Biochemist: The target is a predicted nuclease of the RNase H fold, HicB family, from Succinivibrio dextrinosolvens.

Target sequence: MEKDNLLKYKNYIGSIEYNLKDKVLFGKFLFIDDLISYEGETLGDLEGNFKEAVDDYLQTCAEFGKKPQKSYRGSFNIRTTPLIHHRLSYYAKAKGVSLNRLITDIFNSYIENNQKNI

Starting binder: DIFELLVKKGPSEARDEVMERLKEMKKEYSEEILLEEINDLYERLLKYFKGEEQIRKVNSLIRELRRFVRSR

Predicted complex (target, then binder):
Amino acid sequence: MEKDNLLKYKNYIGSIEYNLKDKVLFGKFLFIDDLISYEGETLGDLEGNFKEAVDDYLQTCAEFGKKPQKSYRGSFNIRTTPLIHHRLSYYAKAKGVSLNRLITDIFNSYIENNQKNI
Amino acid sequence: DIFELLVKKGPSEARDEVMERLKEMKKEYSEEILLEEINDLYERLLKYFKGEEQIRKVNSLIRELRRFVRSR
Repeated sequence: MEKDNLLKYKNYIGSIEYNLKDKVLFGKFLFIDDLISYEGETLGDLEGNFKEAVDDYLQTCAEFGKKPQKSYRGSFNIRTTPLIHHRLSYYAKAKGVSLNRLITDIFNSYIENNQKNI
Repeated sequence: DIFELLVKKGPSEARDEVMERLKEMKKEYSEEILLEEINDLYERLLKYFKGEEQIRKVNSLIRELRRFVRSR
């Protein structure tokens, strides 16, 4: 049910939130570092303002020569070799973890090793 | 100074005065210069305003200012 309470436009994802006391709909971009928010009086207004916020963000990035941050859900597809797939599956079983958990641990290790200059 | 106006009156109450000043600046300055000034203003406002509702109002105003500068 809450999975269907998201706005989507040009690969950006935004929340739908409501303040019952003030009767205001609002939201923010999800899964990016920038704090980009929008609001509206109706769901139609909210969706329109969300799309406008996405377009403004992309245009502003282009004007200043900045690469826009993408909205990442944490799910993506990887195509690898049968050998790598089999070996990683073997090691995951040996450690008693899922393949997904093993791979996530590998990704975290890489990120940790490359964070030292941030 | 547009930043001081926004701090003193808030984004909602200062809006019309900010828009009027921007209309006059548009007569004298290029689009590129105005967008750079708006971006600097945005960064300054985000350092000053920390409430979620205040930040939403700032985001809305800044998008409106950019839309105006980008239009004919």

Structural biologist: All structures here, and every gain or loss in binding, come from computation and have not been checked by experiment.

Biochemist: The first step combines R56W, R66F, R67M and R70S in the binder. What happens?

Structural biologist: It underperforms the starting design, our baseline, by a wide margin in silico. These arginines on the binder's fourth helix form salt bridges to the target: R56 with E39, R66 with D56, R67 with E52, and R70 with D56 and E63. The replacements are all uncharged, and the variant has no reliable placement. Lost charge pairing is a likely cause, though no single edit can be blamed.

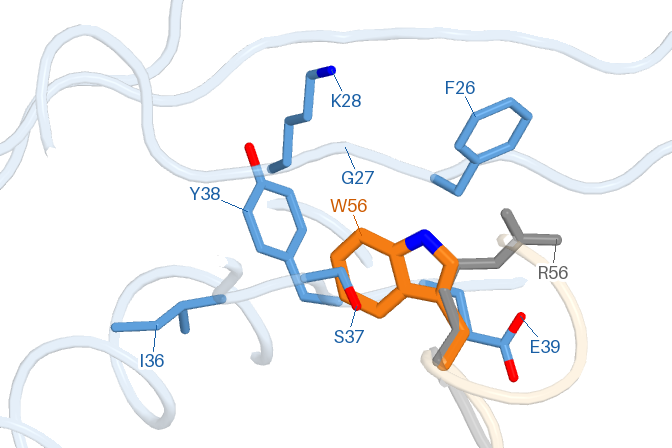
R56W overlaid on the baseline pose near target F26, S37 and E39, with the old side chain gray, the new one orange and the target's residues blue. In every panel, a dashed line is a polar contact in that particular model; the text goes by what most predictions agree on, which may be fewer bonds.

Biochemist: What about R56K alone?

Structural biologist: It is predicted to bind far more weakly. Besides pairing with target E39, the arginine lies against F26 and S37 on the target's strands. Lysine keeps the charge, yet no convincing complex emerges, which suggests that arginine's reach and flat guanidinium group matter too.

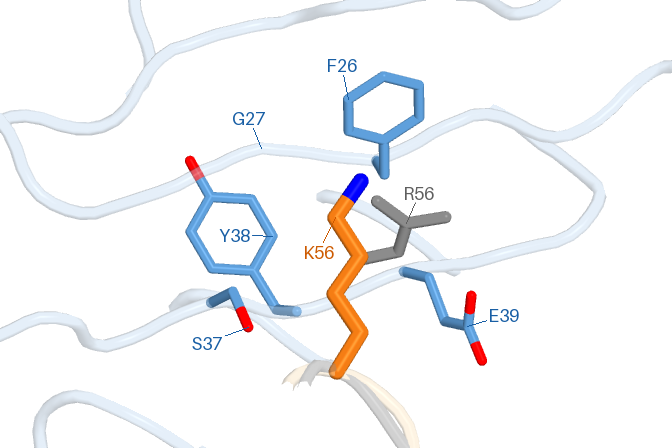
R56K overlaid near target F26, S37 and E39.

Biochemist: And L35Q, I55F, R67N and R70H together?

Structural biologist: That set is expected to hurt badly, and its docking is uncertain. Binder L35 only grazes target E63 and F64, as binder I55 does target S37. The loss more plausibly comes from the arginines, since neither asparagine nor a mostly neutral histidine is a good substitute in a salt bridge.

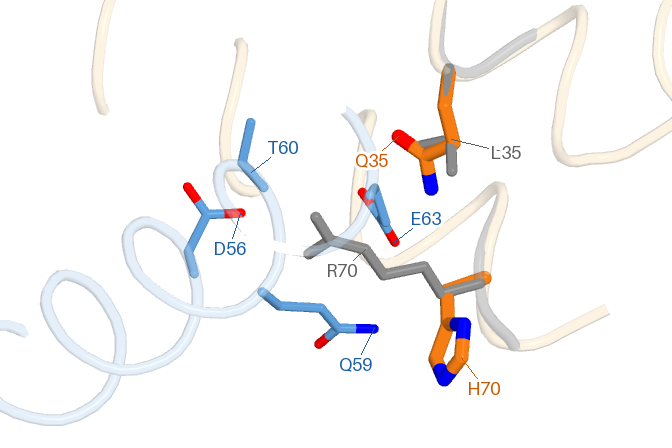
R70H and L35Q overlaid near target D56, Q59, T60 and E63.

Biochemist: How does R66F do by itself?

Structural biologist: It is much inferior by the score. Phenylalanine cannot replace the salt bridge to target D56, and the binder no longer settles into a dependable position. An aromatic ring seems a poor match for this acidic helix.

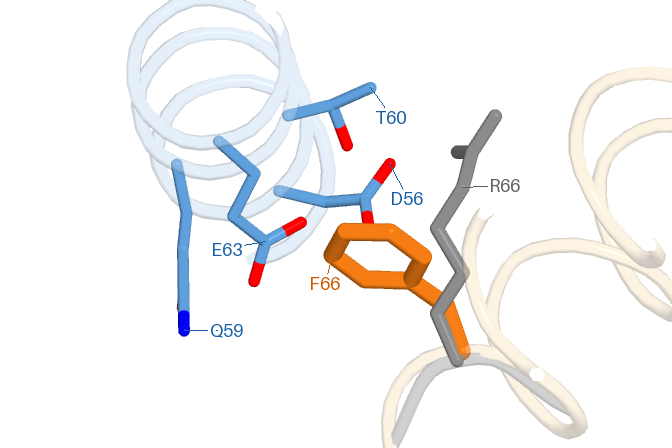
R66F overlaid near target D56, Q59, T60 and E63.

Biochemist: Next come L35H, N59F, R66L and R70Q.

Structural biologist: Predicted binding is far weaker, with no trustworthy pose. Binder N59 hydrogen-bonds to target S37, which a phenylalanine side chain cannot do. The edits at 66 and 70 also remove charges facing target D56 and E63, so several losses may add up.

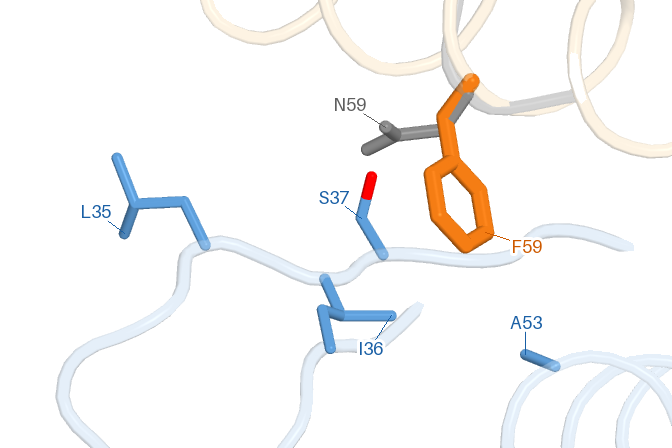
N59F overlaid near target L35, I36 and S37.

Biochemist: What does R67E do?

Structural biologist: It underperforms severely in silico, leaving the binder's placement unresolved. R67 pairs with target E52, and glutamate would presumably turn that attraction into repulsion.

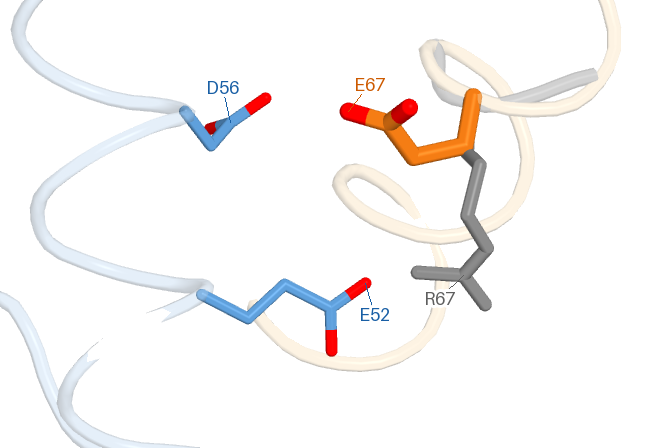
R67E overlaid near target E52 and D56.

Biochemist: And M19L?

Structural biologist: The prediction is essentially unchanged, so the baseline keeps M19. This is a hydrophobic swap in the binder's second helix, and neither side chain makes lasting contact with the target.

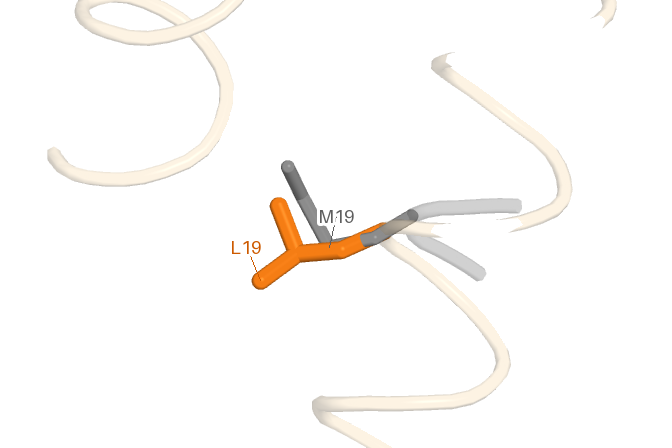
M19L, with no target residue close enough to draw.

Biochemist: How about S12A, N39Q, Y42L and L46M?

Structural biologist: This variant outperforms the baseline in silico and replaces it, carrying all four edits forward. On the binder's third helix, Q39 rests against target F64 just as N39 did. Y42 brushed target L35 and L42 does not, but M46 now nestles against that leucine, which L46 did not. Position 12 stays clear of the target. Meanwhile, the hydrogen bond from binder N59 shifts from the side chain of target S37 to its backbone. Flexible methionine may offer useful hydrophobic contact, but the gain belongs to the group.

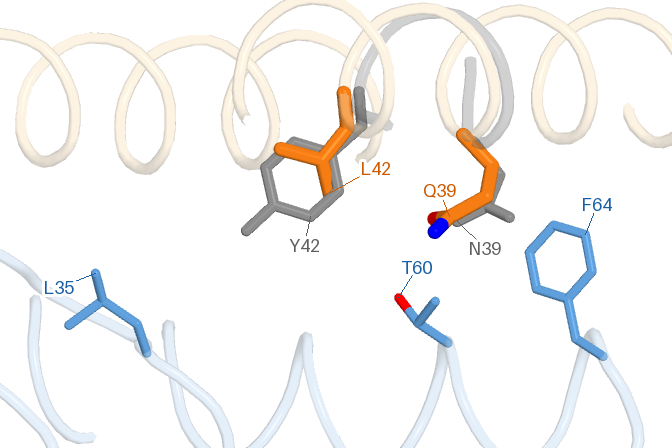
N39Q and Y42L near target L35, T60 and F64.

Biochemist: On that baseline, what does R70M give?

Structural biologist: It is expected to hurt greatly. R70 bridges target D56 and E63, hydrogen-bonds to target T60 and leans on target Q59. Methionine is long but lacks both the charge and the hydrogen-bond donors, and no credible pose remains. Length alone appears insufficient.

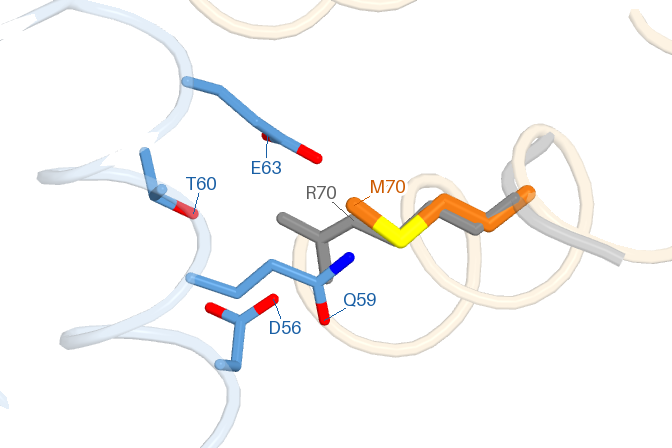
R70M overlaid near target D56, Q59, T60 and E63.

Biochemist: And N59Q in the binder?

Structural biologist: It is predicted to bind much more tightly and becomes the baseline. Asparagine hydrogen-bonded to the backbone of target S37. Glutamine keeps that bond and also reaches the S37 side chain and the backbone of target L35. The extra methylene probably lets the same amide sit better where the target's loop runs into a strand.

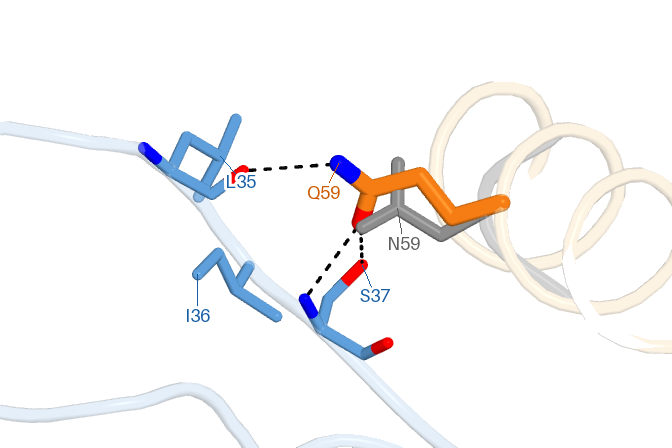
N59Q near target L35, I36 and S37.

Biochemist: What follows from K57E, Q59L, R63W and R70L?

Structural biologist: They are far inferior by the score, and no clear binding mode survives. K57E puts a negative charge where lysine paired with target E39, Q59L removes the amide just discussed, and R70L gives up the bridges to target D56 and E63. R63W replaces an arginine that hydrogen-bonds to the backbone of target S37 and lies against A53 and D56. Any of these could contribute.

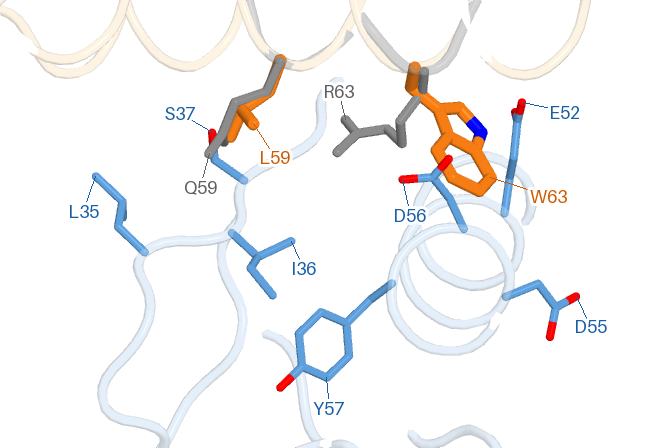
R63W and Q59L overlaid near target L35, S37, E52 and D56.

Biochemist: What about E53M, R63W, R67K and R70T?

Structural biologist: The combination underperforms heavily in silico, again without a reliable pose. E53M removes a binder acid close to target D22, which might ease repulsion, and R67K keeps a charge that could pair with target E52. However, the arginines at 63 and 70 are gone, along with their polar contacts. That could mask any benefit, so the individual edits remain unjudged.

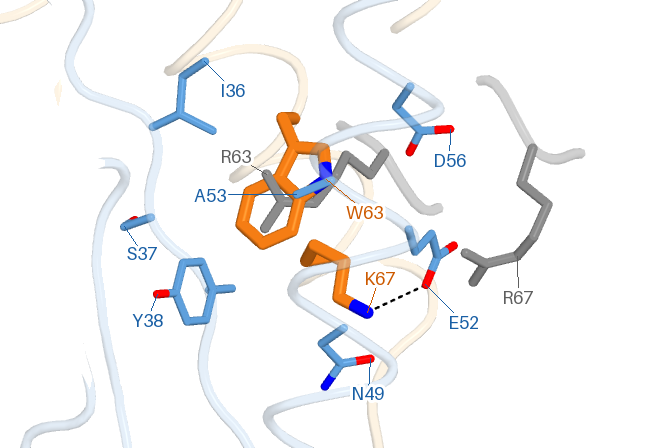
R63W and R67K near target S37, E52, A53 and D56.

Biochemist: And R70Y on its own?

Structural biologist: Much weaker binding is predicted, and the complex is poorly defined. Tyrosine can donate a hydrogen bond, but it cannot form salt bridges with target D56 and E63. Together with the methionine result, this points to a need for positive charge here.

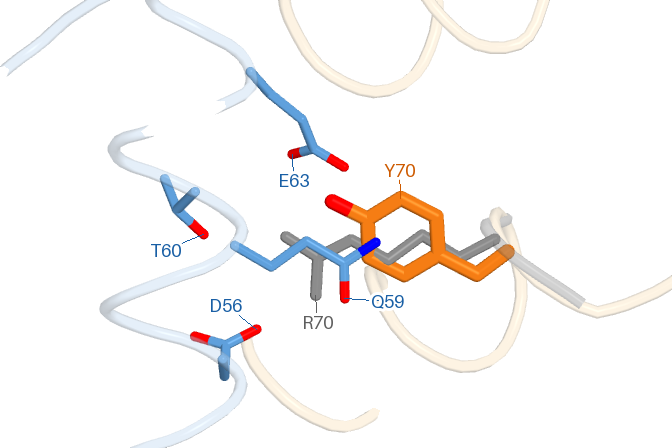
R70Y overlaid near target D56, Q59, T60 and E63.

Biochemist: What does K47A change?

Structural biologist: It is about level by the score, and the baseline stays. Neither residue at this third-helix position steadily touches the target, so this charge appears dispensable.

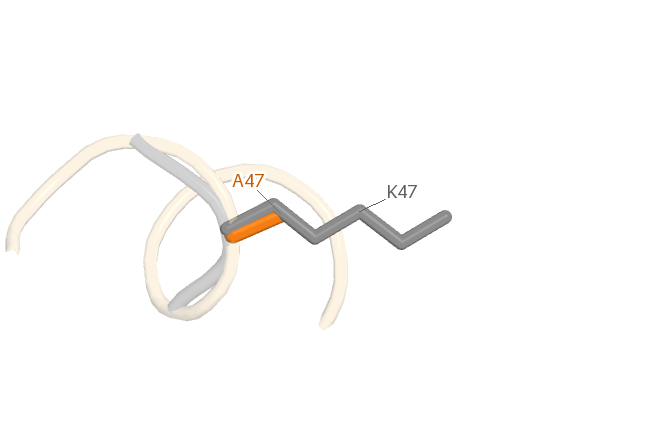
K47A, with no target residue near enough to show.

Biochemist: How does K23R fare?

Structural biologist: It is expected neither to help nor to hurt, and is not kept. The edit preserves the charge at a second-helix position that has no persistent target contact before or after.

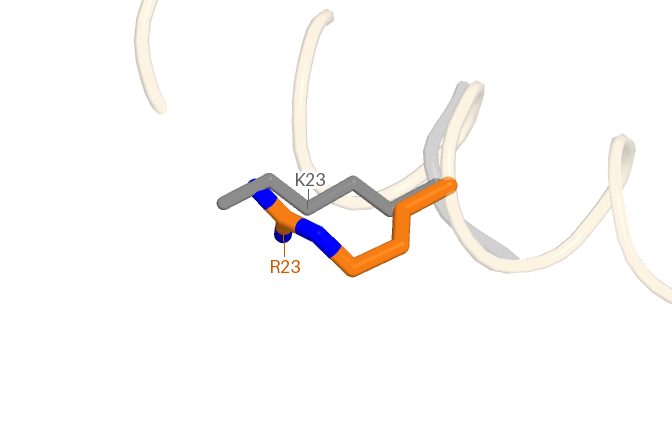
K23R, with no target residue within drawing range.

Biochemist: And R72Q?

Structural biologist: It performs much like the baseline in silico, so R72 stays. Neither side chain at the binder's tail engages the target consistently. Arginine seems valuable only where it has a partner.

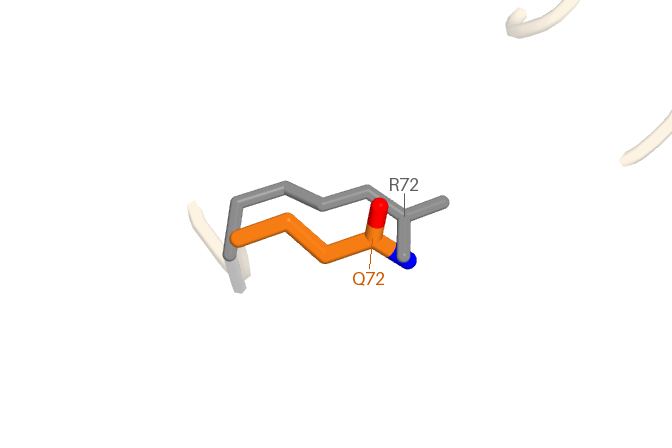
R72Q, with no target residue drawn nearby.

Biochemist: Which design is best overall?

Structural biologist: The one carrying S12A, N39Q, Y42L, L46M and N59Q. It is predicted to bind far more tightly than the start, with a confidently modelled interface.

Final binder: DIFELLVKKGPAEARDEVMERLKEMKKEYSEEILLEEIQDLLERLMKYFKGEEQIRKVQSLIRELRRFVRSR

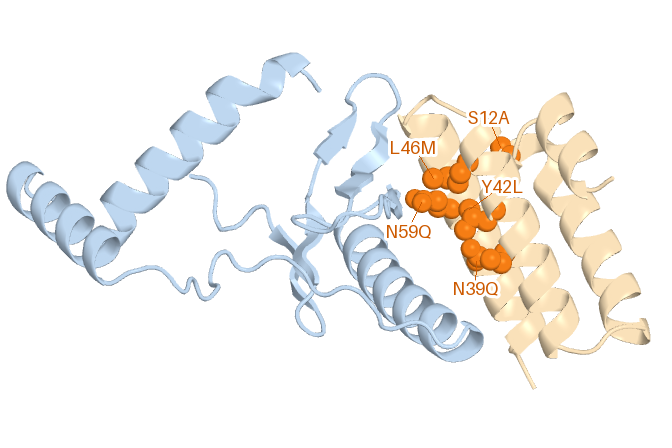
The final complex, with the target pale blue, the binder pale orange and the side chains that differ from the start as orange spheres.

Biochemist: So what does this target want from a binder?

Structural biologist: The predictions favor a positively charged fourth helix facing the target's acids. That means arginine at binder position 56 for target E39 and F26, at 66 for D56, at 67 for E52, and at 70 for D56 and E63. Binder K57 also pairs with target E39, and binder R63 bonds to the target S37 backbone, though neither is edited in isolation. At binder position 59, glutamine is preferred to asparagine, apparently for its reach to target L35 and S37.

Nonpolar contact supports this polar network: binder E36 and Q39 lie against target F64, and binder I55 against target L35. Binder M46 arrives with a favorable group, but its contact with target L35 is not evident in the final model.

The predictions argue against lysine at binder position 56, phenylalanine at 66, glutamate at 67, and methionine or tyrosine at 70. Edits made alone away from the interface change little.